# A helical minibinder against a DPANN four-helix bundle

A glycine lies amid larger residues on one helical face of the target, a four-helix bundle protein from the DPANN group. Having no side chain, it leaves a shallow hollow with exposed backbone.

Target sequence: MVQNFKNLRVYQDAYALARDIYKATESLKGNYRIKDQIGGSSTSICTNLAEMSSFENKNQQKQKISTCIGEANETEFWLDFYRDVGHLTEEKHKEFLNKLKPIRMSLFKLLGAIKKDRECSKMNE

Starting binder, 89 residues: DKKDKKELEKILKEIEKFAKEMEDPLIKLYKFLLKIFQRMIQEASDDDDVEAAEKVDSKLTKYVRKILRHPVEVIDELEEIMEELKKRR

Co-folded model of the target and the binder:
């Protein structure tokens, strides 16, 4: 169960996106606080998914998935911001957004599945 | 001329430092608002709750994005100017 997070399609997609974002932003020059933000948010999707898979408690799982959704939104924020300030091309911005959208949708579906599972358990009592 | 160039570079670096210091509280504000969004999503029970959370997040992120853009653009322009000053001696 815990080792199976690497088999999750959403984990694999998030990992690949974080790697691609790192490659696209590692050459950016300047001493900006924002320079490290997108790498942090994009990789946090992966680390929170791994943490979620280690919990049996459904409330903890919901918290970690909700965090992943927030980190996906933060990643979108930085993608938009980097494009707006000219640190990311329109082409790369579109490419990364197209990869991020399915990840975000999968995270919402996973959260919904965990919530429905809890509801069914309560009804069976 | 050379002395004036040195003084200008010093002033520009001070402005750049101020712009960098503006980034931190704006990033902190955004991340605090993002935590509120995450809690609303965790507690959402239907699509109306999710839509409400998305509206709050979208409005706040547009505001922060608008304000944060200025210090970053100032830093970029100052670094271009300082690079040109190096070339011209």
């Amino acid at each position: 169960m815990v080792q199976n997070f690497k088999n999750l399609r959403v984990y694999q997609d998030a990992y690949a996106l974080a790697r691609d974002i790192y490659k696209a932003t590692e050459s950016l020059k300047g001493n900006y606080r924002i320079k490290d933000q997108i790498g942090g948010s994009s990789t946090s999707i992966c680390t929170n998914l791994a943490e979620m898979s280690s919990f049996e408690n459904k409330n903890q799982q919901k918290q970690k998935i909700s965090t992943c959704i927030g980190e996906a939104n933060e990643t979108e924020f930085w993608l938009d911001f980097y494009r707006d300030v000219g640190h990311l091309t329109e082409e790369k911005h579109k490419e990364f957004l197209n990869k991020l959208k399915p990840i975000r949708m999968s995270l919402f579906k996973l959260l919904g599945a965990i919530k429905k599972d809890r509801e069914c358990s309560k009804m069976n009592e | 001329d050379k002395k004036d160039k040195k003084e200008l570079e010093k002033i520009l670096k001070e402005i750049e430092k101020f712009a960098k210091e503006m980034e931190d509280p704006l990033i902190k504000l955004y991340k605090f608002l993002l935590k509120i969004f995450q809690r609303m999503i965790q507690e959402a029970s239907d699509d109306d709750d999710v839509e409400a959370a998305e509206k709050v997040d979208s409005k706040l992120t547009k505001y922060v994005r608008k304000i944060l853009r200025h210090p970053v653009e100032v830093i970029d322009e100052l670094e271009e100017i300082m690079e040109e000053l190096k070339k011209r001696r």

The binder's first helix crosses this glycine, target G70, while its second runs along an aromatic patch formed by target F77, W78 and F81. All structures and outcomes here come from computational prediction, not measurement. Each mutant of the binder is built on the running best and compared with it.

## The glycine hollow and the aromatic patch

The mutant F37→L/R69→K/V72→A is predicted to bind worse than the starting design. Originally, binder F37 rests against target I69, G70 and N73, R69 hydrogen-bonds to the backbone of target D84, and V72 meets target I34, F81 and V85. The mutant cannot be placed reliably. Shrinking hydrophobic side chains may cost buried surface, but no single mutation can be blamed.

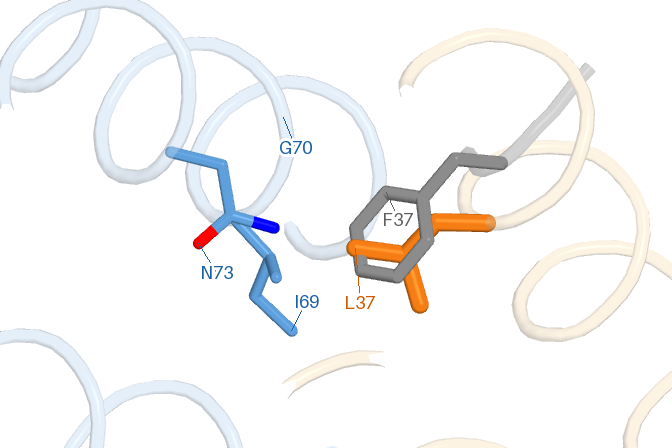
F37→L beside target I69, G70 and N73, with the old side chain gray, the new one orange and target residues blue. Each close-up shows one of several predicted models, with close polar atoms joined by dashes; some don't hold up in repeat predictions, and the text doesn't count them.

E23→W/L68→M also has worse predicted binding. Binder E23 hydrogen-bonds to the backbone of target R33 and I34, and binder L68 nestles into the aromatic patch. With both replaced, no dependable complex emerges, and either change could be responsible.

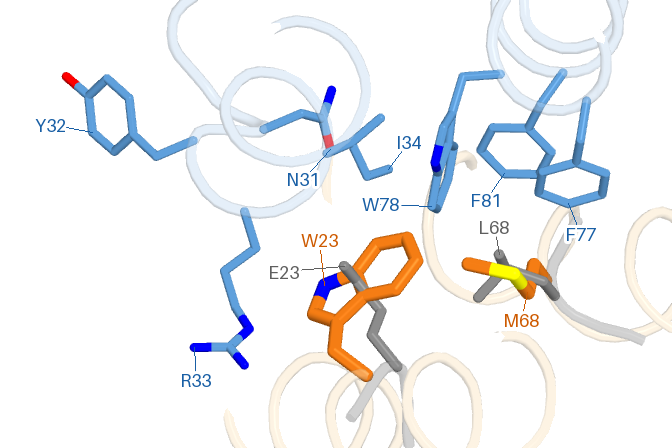
E23→W/L68→M with target R33, I34, F77, W78 and F81.

With L68→N alone, the binder is predicted to bind far worse, and its placement becomes uncertain. Asparagine is close to leucine in size, but its amide probably finds no hydrogen-bond partners among target F77, W78 and F81 to repay the loss of water. The starting design remains the running best.

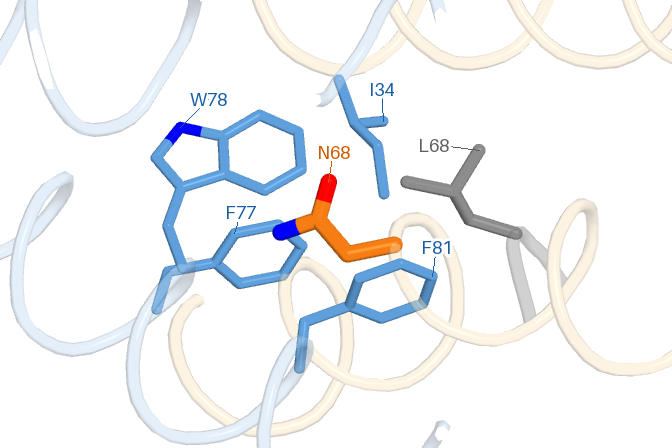
L68→N, overlaid on the earlier design's pose, near target I34, F77, W78 and F81.

## The two ends of the site

Q42→L is predicted to bind better and becomes the running best. The glutamine lies against target Q63 and shares a backbone hydrogen bond with S66. Leucine covers target K62 as well as Q63, and the backbone bond is now with target K115. The methylene groups of these polar residues plausibly offer leucine a nonpolar surface. At the opposite end, binder E79 gains a hydrogen bond to target N31.

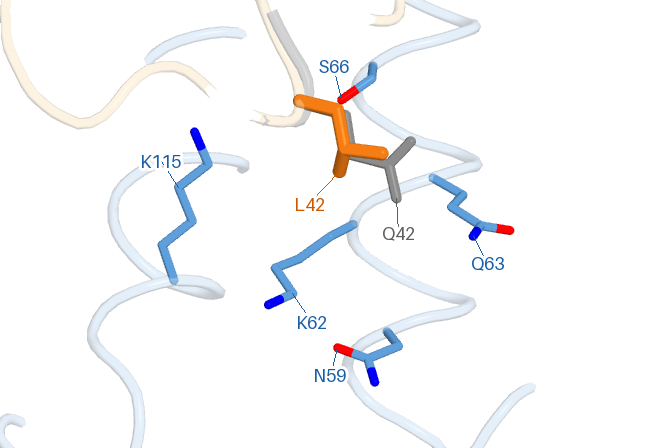
Q42→L among target K62, Q63, S66 and K115.

R69→S leaves predicted binding about the same and is not kept. Arginine leans on target D84, whereas serine only grazes target F81 and V85, and binder E79 loses target N31. The long cationic side chain therefore seems dispensable.

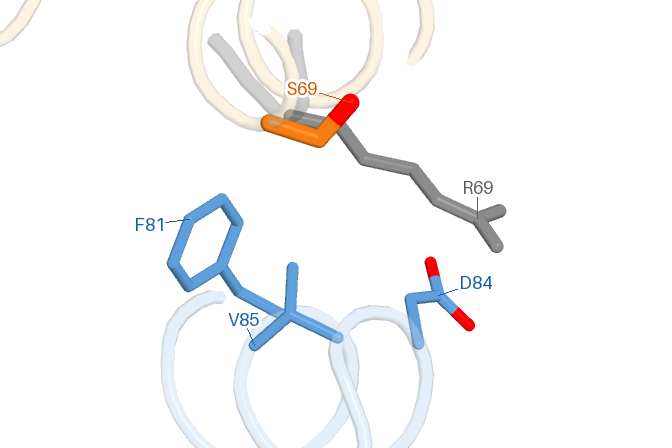
R69→S near target F81, D84 and V85.

## The central helix and its flanks

The pair E23→L/L34→Q gives better predicted binding, and both mutations are carried forward. Binder position 23 gives up target R33 without finding a steady partner. Q34 only brushes target G70 and N73, where leucine sat against G70 and E74. These thinner contacts do not explain the gain, although binder Y30 adds a hydrogen bond to the backbone of target E74, and binder I27 regains target Q37.

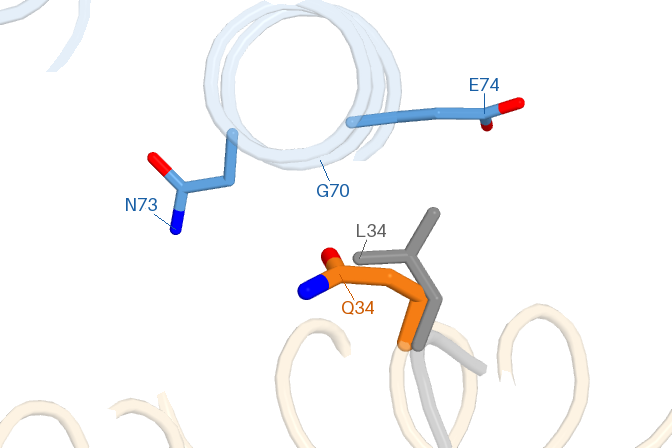
L34→Q facing target G70, N73 and E74.

E43→A/A44→N/V50→W is predicted to bind about as well as the running best, which stays. Tryptophan extends valine's contact with target F108 to L111, G112 and K115. Position 43 still skims target K115, and position 44 keeps its backbone hydrogen bond there. Losses elsewhere, including binder T61 against target F77, may offset the added surface.

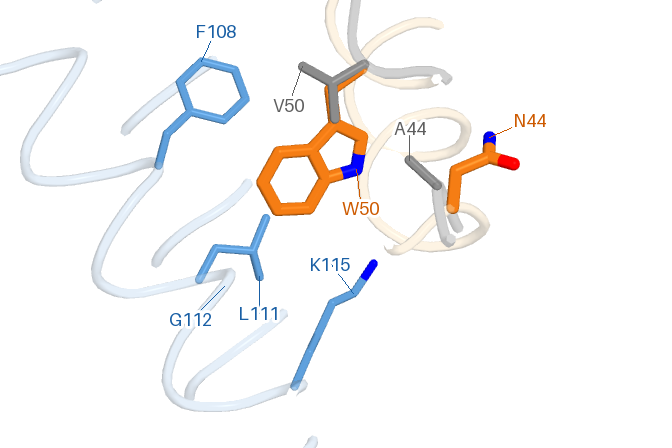
V50→W and A44→N with target F108, L111, G112 and K115.

For D24→N/L42→K/L68→V, predicted binding is far worse, and no trustworthy arrangement is found. The mutations remove the charge that pairs with target R33, put a positive charge near target K62 and K115, and shorten the side chain in the aromatic patch. Any of these could hurt.

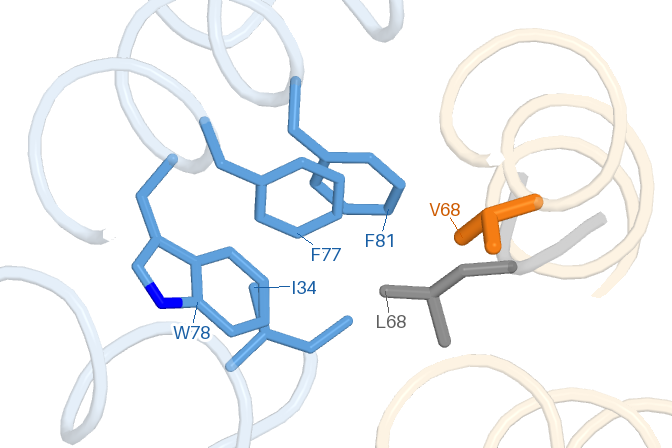
L68→V beside target I34, F77, W78 and F81.

F37→H is predicted to bind worse and is dropped. Phenylalanine presses against target I69 and N73, while histidine hydrogen-bonds to N73 but loses I69. The polar bond apparently does not make up for the hydrophobic cover of the larger ring.

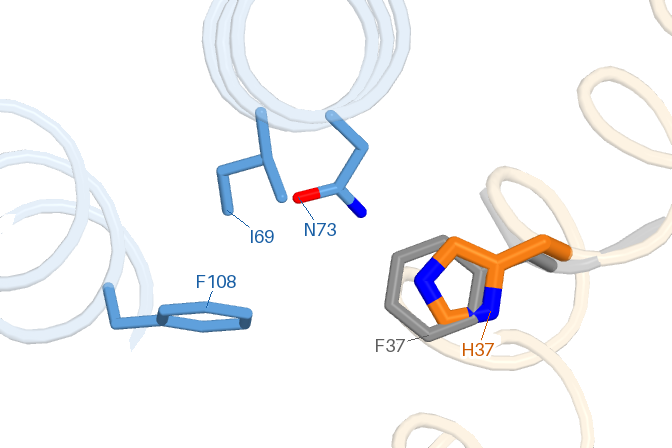
F37→H near target I69, N73 and F108.

Q34→Y makes predicted binding far worse. Glutamine sits lightly over target G70 and N73, and the tyrosine mutant has no reliable placement. Since both leucine and glutamine fit here, the likely problem is a bulky, rigid ring where the helices approach closely.

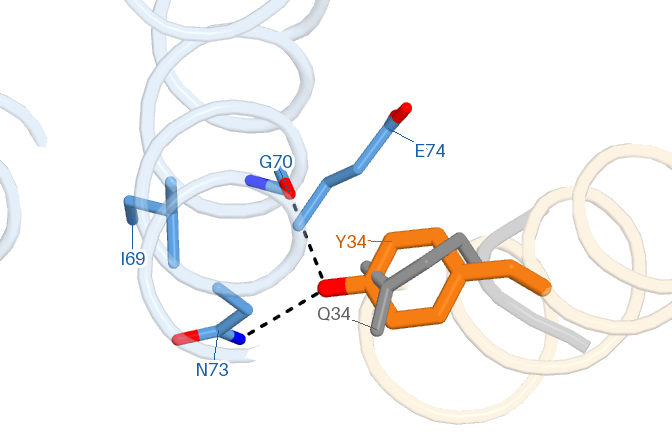
Q34→Y with target I69, G70, N73 and E74.

The D57→Y mutant is expected to bind better and takes over as the running best. Aspartate hardly reaches target N73, but tyrosine lies against it and hydrogen-bonds to its backbone, suggesting that the longer side chain spans a gap. Binder Q34 also settles onto target G70, bonding to its backbone and to E74, while binder L68 loses target F77.

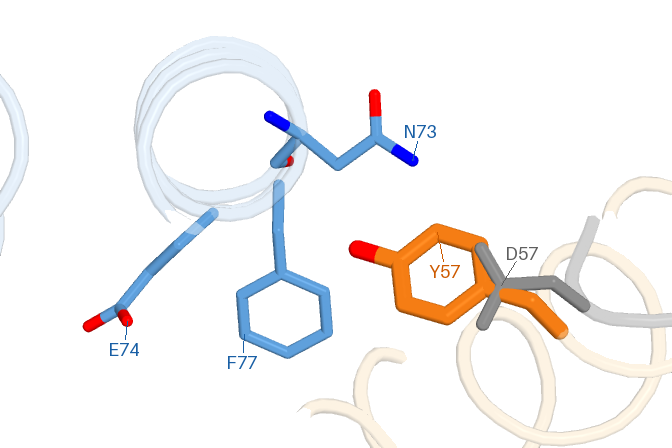
D57→Y beside target N73, E74 and F77.

## The charged rim

K20→R/L42→H/E79→I makes little difference to predicted binding and is set aside. Histidine retains leucine's contacts with target K62 and Q63, with backbone hydrogen bonds to K62 and S66 in place of K115. Position 20 remains at the fringe of target N31, and position 79 loses a faint contact with target G30. These peripheral positions appear tolerant.

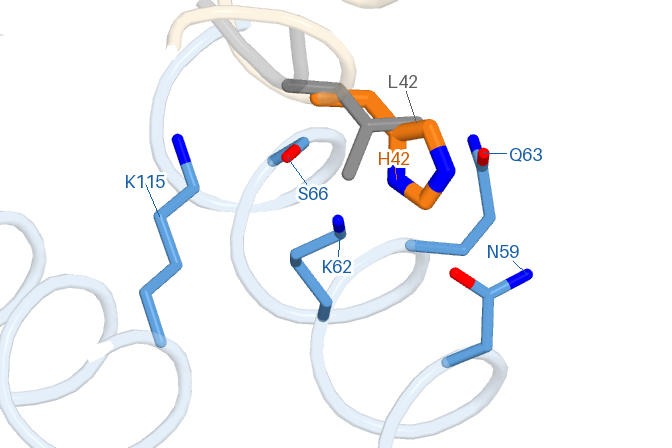
L42→H among target K62, Q63, S66 and K115.

After R65→Q, predicted binding is essentially unchanged, so arginine stays. It stretches over target F77, D80 and F81 and forms a salt bridge with D84, but also approaches the positive R83. Glutamine keeps only target F77, adding a hydrogen bond to its backbone. Relief from repulsion may balance the lost attraction.

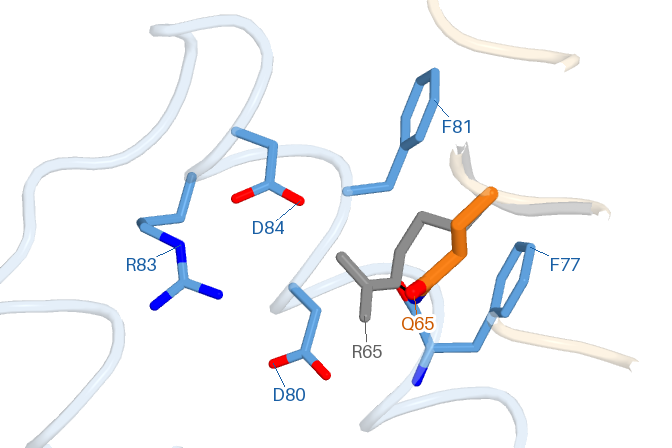
R65→Q with target F77, D80, F81, R83 and D84.

## Along both binder helices

Q34→L/R69→V/E80→K is predicted to bind better, and all three mutations enter the running best. Leucine trades glutamine's hydrogen bonds for close packing against target G70 and E74. Valine gives up arginine's bond to the backbone of target D84 and meets the hydrophobic F81 and V85, while binder K66 gains a salt bridge with target D84. Position 80 has no lasting target contact either way. Improved nonpolar packing is a plausible cause, though the contributions cannot be separated.

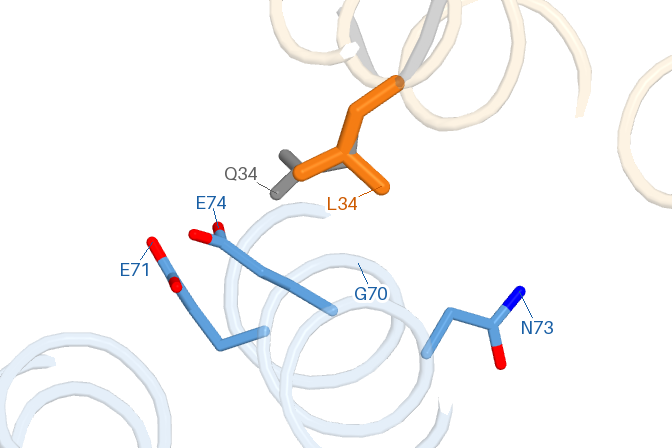
Q34→L facing target G70, E71, N73 and E74.

Q38→E/I41→L/S45→D is predicted to bind neither better nor worse and is not retained. Position 38 adds target T67 to its contact with G70. Position 41, previously against target F108 alone, also reaches I69 and L111 and makes a backbone hydrogen bond with K115. Position 45 stays out of the interface. The extra contacts bring no evident benefit.

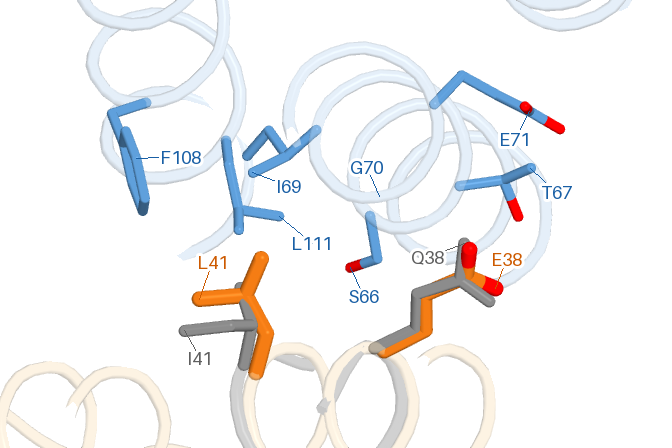
I41→L and Q38→E near target T67, I69, G70, F108 and L111.

With E54→D/T61→L, the binder is expected to bind far worse, and the running best stands. Position 54 keeps its salt bridge with target R104, and position 61 still touches target F77, so their own contacts do not explain the drop. Elsewhere, binder K31 and L34 lose their packing against target E74, and binder F37 loses target N73. A shorter acid or a bulkier residue at 61 may shift the binder's seating.

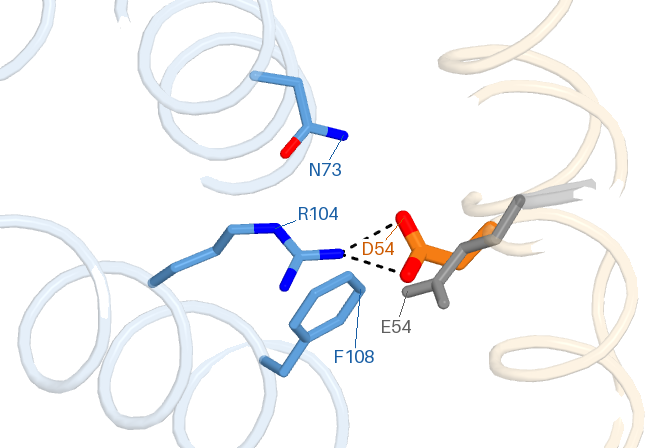
E54→D with target N73, R104 and F108.

## The interface as a whole

The best design carries E23→L/Q42→L/D57→Y/R69→V/E80→K, with position 34 back at its original leucine. It is predicted to bind far better than the starting design, and its interface is modelled with confidence.

Final binder: DKKDKKELEKILKEIEKFAKEMLDPLIKLYKFLLKIFQRMILEASDDDDVEAAEKVYSKLTKYVRKILVHPVEVIDELEKIMEELKKRR

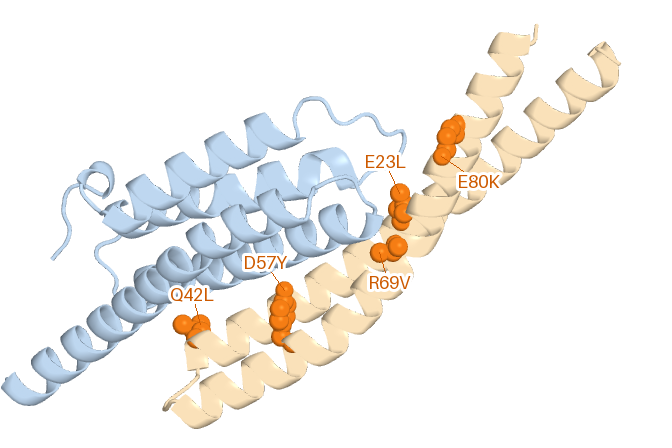
The final complex, with the target pale blue, the binder pale orange and side chains that differ from the start as orange spheres.

The predictions favor a hydrophobic core on the binder: leucine at 68 against target W78 and F81, phenylalanine at 37 over target I69 and N73, and a medium-sized side chain such as leucine at 34 above target G70. Single mutations support tyrosine at 57, reaching target N73, and leucine at 42, along target K62 and Q63. Valine at 69, against target F81 and V85, is favored only as part of a combination.

Around this core, the modelled binder pairs D24, K31, E54 and K66 with target R33, E74, R104 and D84 respectively, although none of these salt bridges is tested alone. The arginines at binder 65 and 69 appear replaceable.

The predictions argue against a polar residue such as asparagine at 68, histidine at 37, a large ring at 34, and the combination of aspartate at 54 with leucine at 61. Every mutant that replaces binder L68 is predicted to bind worse, whereas those that add contacts around target F108 bring no clear gain.